The target is a eukaryotic protein containing a CENP-V/GFA domain. Its binding site combines largely hydrophobic strands with neighbouring loops and a stretch near the C-terminus.

Target sequence: MEGLVTHKGGCHCGRVRWEVDAPASVVVLECNCSNCAMRRSTSFIVPEARFRLQPGSEEWLSLYTFGTHQAKHLFCKVCGICSYYKPRSIPDGVSVTVHCVDPGTLRDVQVKCFDGKNWEASLAASDISKLSKEEN

Starting binder, an 85-residue minibinder: GNYFGNERVRRYYMPRNFYEEAEDEDYDPDDYIDVYVERKSKNKYFAAARQRGKDYDLEAEIEANSKIDAIYMAIQYLLLLIAHQ

Folding the sequences together gives this model.
């Protein structure tokens, strides 16, 4: 696949391992919502079809949901690392924690900082990001 | 605001593989991501992206080493914003 690289990664203890196909240069959001801030979640999104959990890792995952219960956060039940999660609103997506990718395959990580508590105001304050409702 | 009527727009179909450009026979056009990029200078691109059926368009400056990287970064950024809505 043009422009895609296989990245390997997982939790700290190695019980949860996966591969993802993604560009070597990725964009991640640094979000300040309570869950993301507490676990320092910084992730990029891949299609679910490009995420491959290593067989046997499933039994080591613990599921956490909160609020609307749409996002599914998957932690290693031994070391506590959330190396990936299922994001809300993107049913065919997987969010991969960038810090959990093994060194050697990522070339560039572009970090976008975002106020997840007030995302519309953050978009409006961006130098070049805009809402599509300009027709009124 | 009129970027998505441009003939240089690329379309990506989320259920199949949103890093792979969509084919004409894909179903459910409301799942397409439209992407427009324009090189402004060395390593700087203007990018516009949208998913149909969502109220929000991405318009952003993207630093990238190539046009294809800028396209992928625009898709990533759009989807991250939708997921944190």
């Amino acid at each position: 696949m043009e422009g895609l690289v296989t990245h390997k990664g997982g939790c700290h203890c190695g019980r949860v391992r996966w591969e993802v196909d993604a560009p070597a240069s990725v964009v991640v959001l640094e979000c300040n919502c309570s869950n993301c801030a507490m676990r320092r979640s910084t992730s990029f999104i891949v299609p679910e079809a490009r995420f491959r959990l290593q067989p046997g890792s499933e039994e080591w995952l613990s599921l956490y949901t909160f609020g609307t219960h749409q996002a599914k956060h998957l932690f290693c039940k031994v070391c506590g690392i959330c190396s990936y999660y299922k994001p809300r609103s993107i049913p065919d997506g997987v969010s991969v924690t960038v810090h959990c990718v093994d060194p050697g395959t990522l070339r560039d990580v572009q970090v976008k900082c975002f106020d997840g508590k007030n995302w519309e105001a953050s978009l409006a304050a961006s130098d070049i990001s805009k809402l599509s409702k300009e027709e009124n | 605001g009129n970027y998505f009527g441009n003939e240089r727009v690329r379309r990506y179909y989320m259920p199949r593989n949103f890093y792979e450009e969509a084919e004409d026979e894909d179903y459910d056009p409301d799942d397409y991501i439209d992407v427009y990029v324009e090189r402004k200078s060395k390593n700087k691109y203007f990018a516009a992206a949208r998913q149909r059926g969502k109220d929000y368009d991405l318009e952003a400056e993207i630093e990238a080493n190539s046009k294809i990287d800028a396209i992928y970064m625009a898709i990533q950024y759009l989807l991250l914003l939708i997921a944190h809505q």

All structures and outcomes here come from computational prediction, not measurement.

Would the binder's D57E variant be expected to lose grip on the target?

Result: No, its predicted grip stays about the same. In binder strand 4, Asp57 only grazes target Leu131, whereas Glu57 rests against it and forms a backbone hydrogen bond with target Ser129. These contacts bring no clear benefit, so the starting sequence remains the working design.

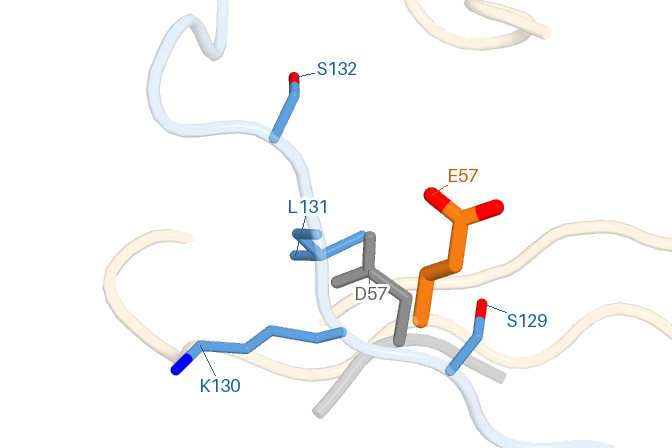
D57E, with the old side chain gray, the new one orange, and target Ser129 through Ser132 blue. In every panel, a dashed line is a polar contact in that particular model; the description keeps to bonds found in a majority of the models.

Up, down or flat: how do E61K and E63K together affect predicted binding?

Result: Up, and both enter the working design. In strand 4, Glu61 hardly reaches target Lys112, while Lys61 lies against target Asp127, pairs with its backbone and hydrogen-bonds to target Ser129. Position 63 keeps its backbone bond to target Gln110. Binder Asp57 gains a backbone bond to target Leu131 and a salt bridge to target Lys133. Positive charge may suit the area around Asp127, though this variant cannot separate the substitutions.

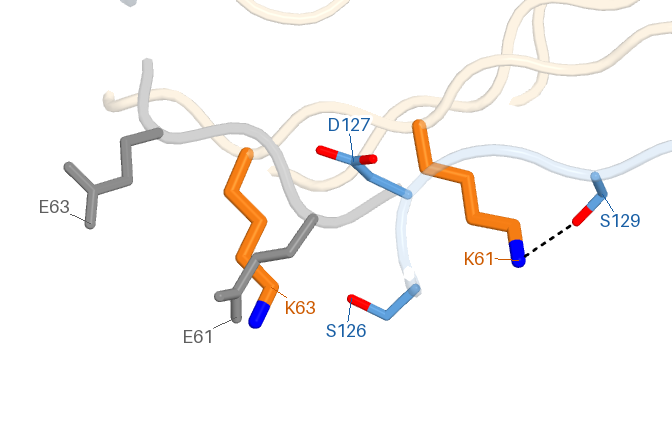
E61K and E63K with target Ser126, Asp127 and Ser129, the old binder superimposed on the new pose.

What is your best estimate: does L79S with L80Y strengthen, weaken or preserve binding?

Result: Weakens it greatly, by this prediction, and both leucines stay. In the binder helix, Leu79 contacts target Ile45 and Ile90, and Leu80 nestles among target Val27, Val28, Leu29 and Ile45. The variant cannot be placed reliably on the target. Serine may supply too little hydrophobic surface and tyrosine too much bulk, but their effects are not isolated.

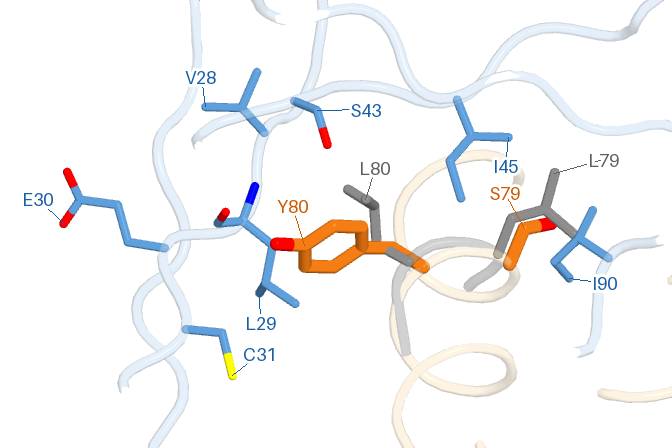
L79S and L80Y overlaid on the earlier pose, with target residues including Val28, Leu29, Ile45 and Ile90.

True or false: relative to the working design, R50M is predicted to favor binding.

Result: False; computed binding is essentially unaffected, and Arg50 stays. This strand 3 arginine leans on target Leu131, while methionine finds no lasting partner, suggesting the contact is dispensable.

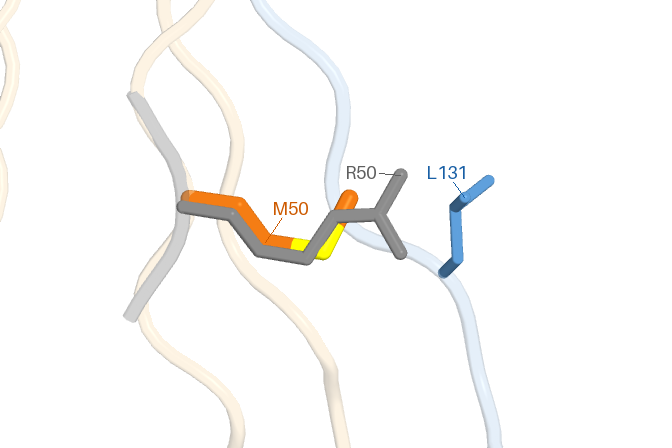
Binder substitution R50M beside target Leu131.

Does A60V with L79F reduce the binder's modelled hold?

Result: No, the modelled hold is much the same, and neither is kept. Position 60 in strand 4 only skims the target as either residue. Phe79 meets the same target isoleucines as Leu79, so this helix position seems to have room for a larger hydrophobic group.

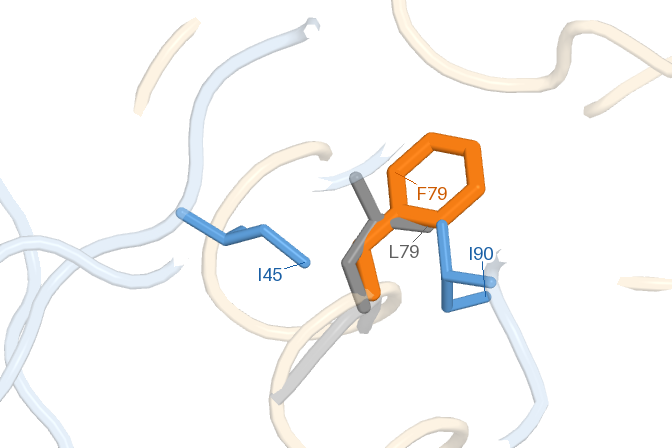
L79F with target Ile45 and Ile90.

If the Y19F variant were made, would it be expected to lose grip?

Result: No, its predicted grip tightens, and Phe19 is carried forward. This loop residue keeps target Leu4, Pro23 and Pro47 as partners and trades target Arg50 for Val46. Binder Gln76 also gains a hydrogen bond to the backbone of target Ile45. Removing the hydroxyl probably suits the ring's mostly nonpolar surroundings.

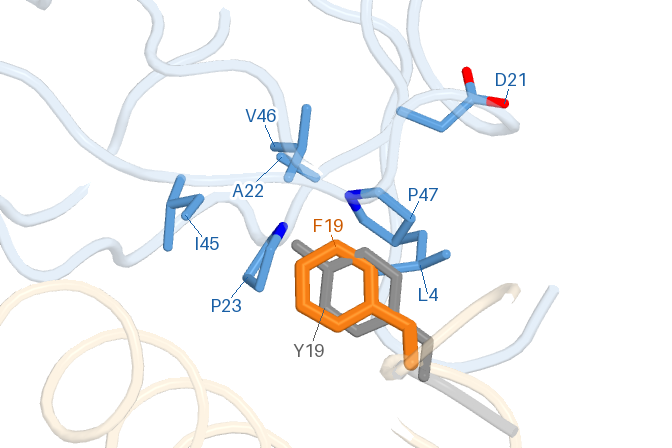
Y19F among target residues including Leu4, Pro23, Val46 and Pro47.

Up, down or flat: where does K61E send predicted binding?

Result: Down, so Lys61 stays. Glutamate exchanges the pairing with target Asp127 for a backbone bond to target Lys112, and the binder's links to target Lys133, including the salt bridge, disappear. Repulsion from Asp127 is a plausible cause, and the reversal suggests Lys61 contributed to the earlier paired gain.

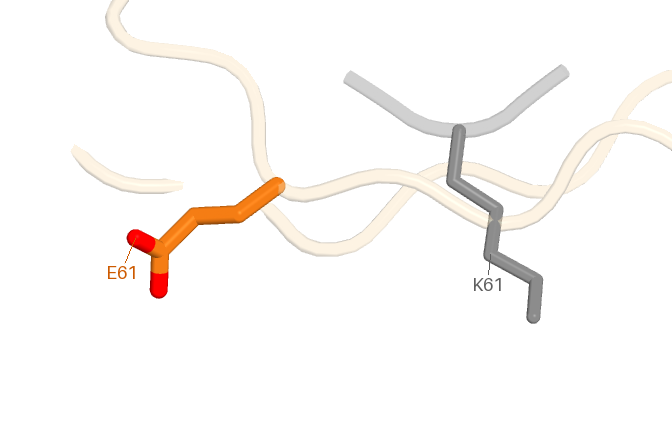
K61E, with the old binder superimposed on the new pose and no target residue near enough to draw.

Would you estimate that Y56D strengthens, weakens or preserves binding?

Result: Preserves it, by this estimate, and the working design is unchanged. Tyr56 in strand 4 lies against target Lys130, while aspartate has no stable contact. Nearby backbone bonds to target Leu131 and Lys133 also vanish, so the contacts do not explain the tolerance.

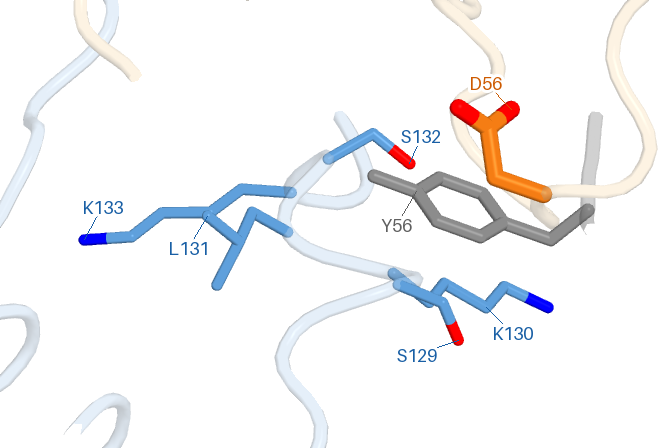
Y56D alongside target Ser129 through Lys133.

True or false: D57I would improve predicted binding over the working design.

Result: False; it is predicted to disfavor binding, and Asp57 stays. Isoleucine merely brushes target Lys130 and Leu131, giving up the backbone bond to Leu131 and the salt bridge to Lys133. Since Y56D sheds backbone bonds harmlessly, the missing charge pair is the likelier cause.

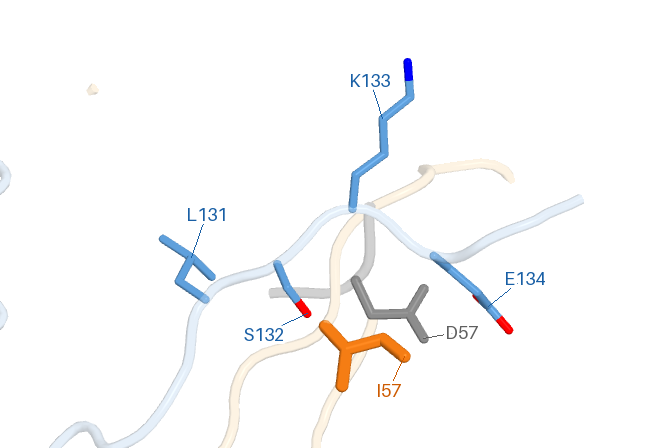
D57I alongside target Leu131 through Glu134.

Is R52K expected to reduce how well the binder holds on?

Result: No, the expected hold is about equal, and Arg52 remains. In strand 3 it scarcely reaches target Lys133, and lysine makes no consistent contact, so there is apparently little to lose.

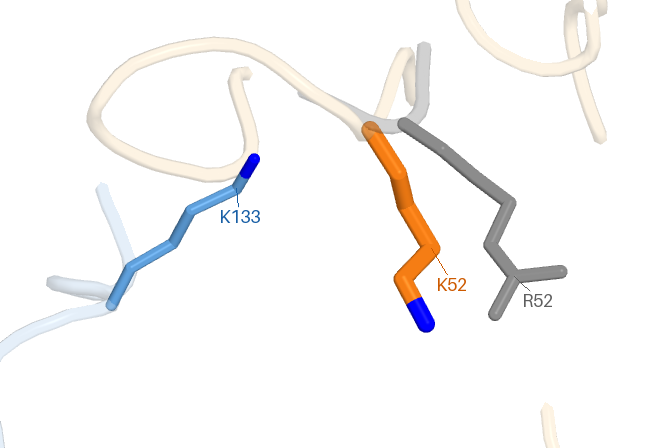
R52K near target Lys133.

Would the M14L variant lose grip in the model?

Result: No, its modelled grip hardly changes, and Met14 is retained. This loop methionine just grazes target Ile90, and leucine has no regular partner, which suggests a peripheral position.

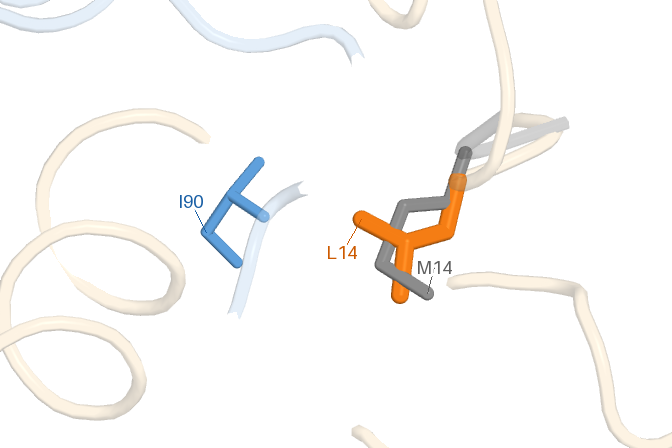
M14L near target Ile90.

Up, down or flat: what does N17D do to computed binding?

Result: Up, and Asp17 joins the working design. Like asparagine, it sits against target Pro47 from a binder loop, but it adds a salt bridge to target Arg50. Binder Glu20 loses its own bridge to that arginine, so position 17 may be the better place for the negative partner.

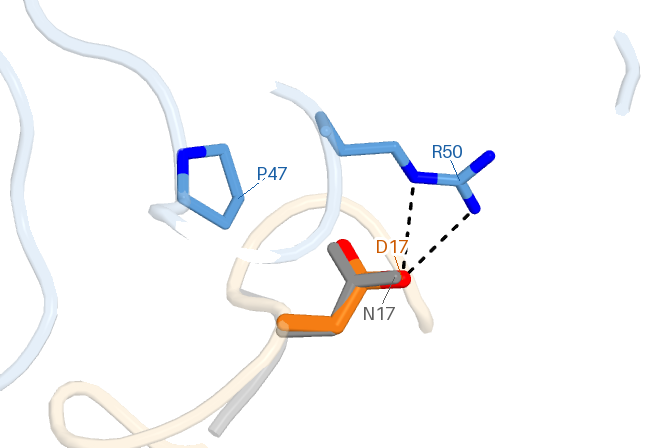
N17D with target Pro47 and Arg50.

By your estimate, does E59H strengthen, weaken or preserve binding?

Result: Preserves it, according to the prediction, and Glu59 stays. The strand 4 backbone bond to target Ser129 gives way to histidine packing against target Leu131, perhaps an even trade.

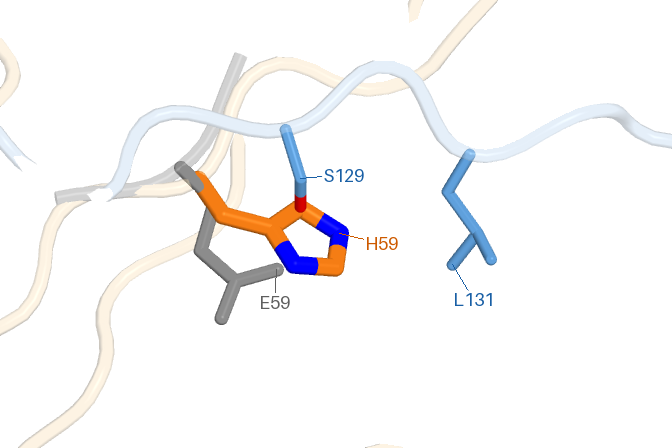
E59H with target Ser129 and Leu131.

True or false: Y77I is expected to favor binding relative to the working design.

Result: False; expected binding worsens, so Tyr77 remains. From the helix, tyrosine spans target Val27, Lys112, Asp127 and Ile128 and hydrogen-bonds to Asp127. Isoleucine keeps only Val27 and Ile128. The ring's reach and its hydroxyl probably both help.

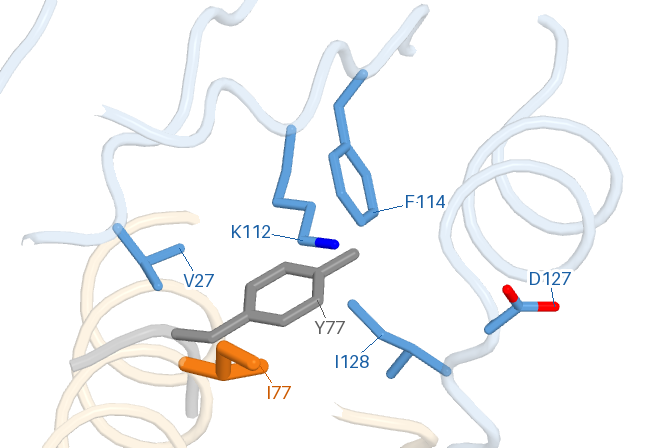
Y77I with target Val27, Lys112, Phe114, Asp127 and Ile128.

Does K63E with A83I reduce the predicted hold?

Result: No, the predicted hold is similar, and neither is adopted. Position 63 still bonds to target Gln110, and helix position 83 to target Arg88, both through backbone hydrogen bonds. Ile83 adds packing with target Ile45, Pro87 and Ile90. The substitutions may each be neutral or may cancel.

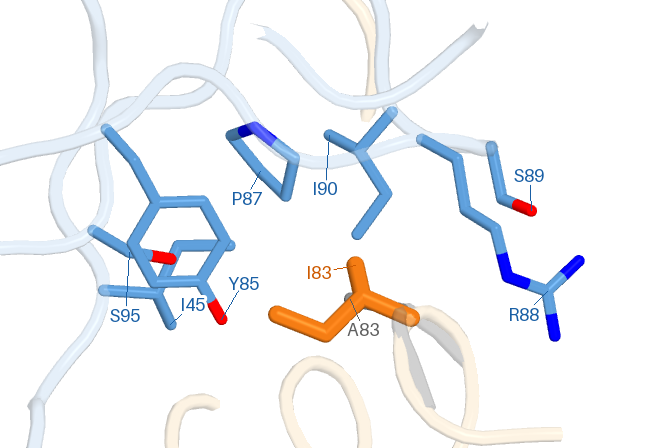
A83I among target residues including Ile45, Pro87, Arg88 and Ile90.

If F19V were made, would the binder be expected to lose grip?

Result: Yes, its predicted grip loosens, and Phe19 stays. The ring contacts target Leu4, Ala22, Pro23, Val46 and Pro47, whereas valine only skims target Met1 and Arg50. Neighbouring binder Phe18 also loses target Ile45. Valine is probably too short to fill this patch.

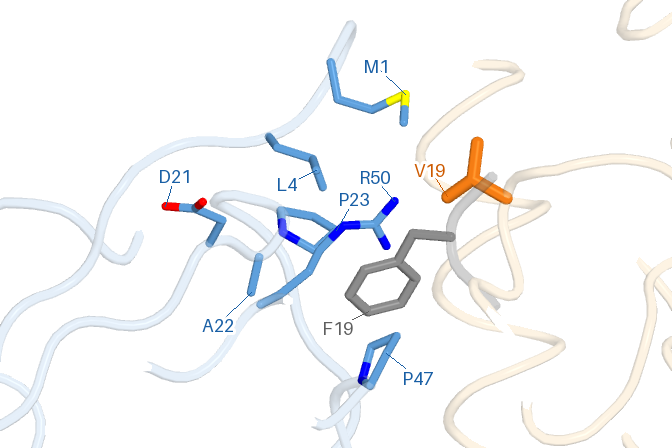
F19V with target residues including Met1, Leu4, Pro23, Pro47 and Arg50.

Up, down or flat: how does L79Y affect modelled binding?

Result: Down, and Leu79 is retained. Tyrosine still meets target Ile45 and Ile90, so its contacts alone do not explain the drop, although binder Phe19 loses target Ala22. Because phenylalanine is tolerated here alongside A60V, a hydroxyl in nonpolar surroundings may be the problem.

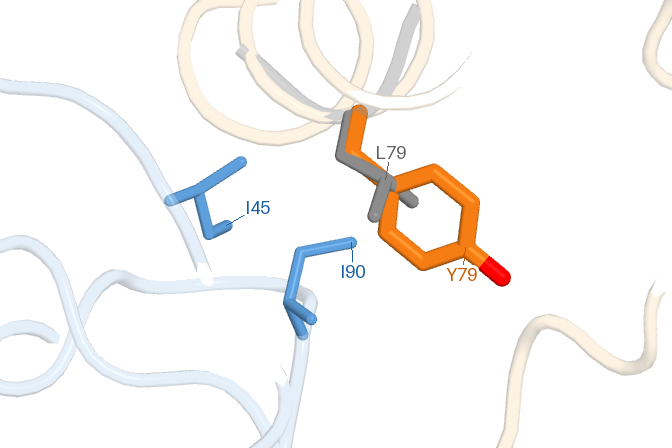
L79Y with target Ile45 and Ile90.

The best design overall carries N17D, Y19F, E61K and E63K and is predicted to bind far better than the start, with a confidently modelled interface.

Final sequence: GNYFGNERVRRYYMPRDFFEEAEDEDYDPDDYIDVYVERKSKNKYFAAARQRGKDYDLEAKIKANSKIDAIYMAIQYLLLLIAHQ

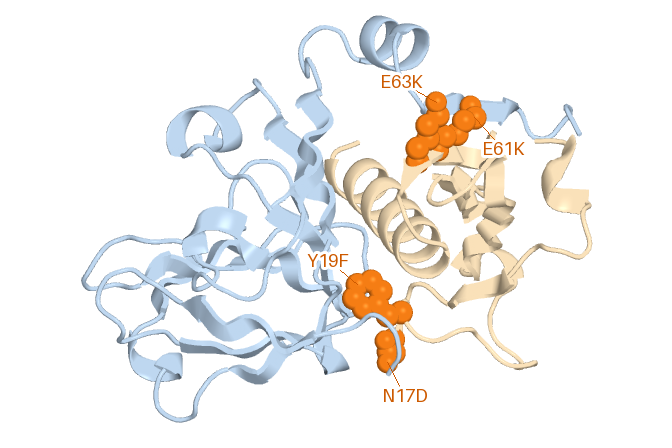
The final complex, with the target pale blue, the binder pale orange and the substituted side chains as orange spheres.

For this target, the predictions favor a binder helix with hydrophobic side chains at 79 and 80, facing target Val27, Leu29, Ile45 and Ile90, and a tyrosine at 77 that reaches target Asp127. In the binder loop, they favor phenylalanine at 19 for the nonpolar patch and aspartate at 17 for target Arg50. Along strand 4, they favor Lys61 by target Asp127 and Asp57 by target Lys133.

Binder positions 14, 50, 52, 56 and 59 appear tolerant of the substitutions tried. The predictions argue against a small side chain at 19, isoleucine at 57 or 77, glutamate at 61, tyrosine at 79 and, above all, serine at 79 combined with tyrosine at 80.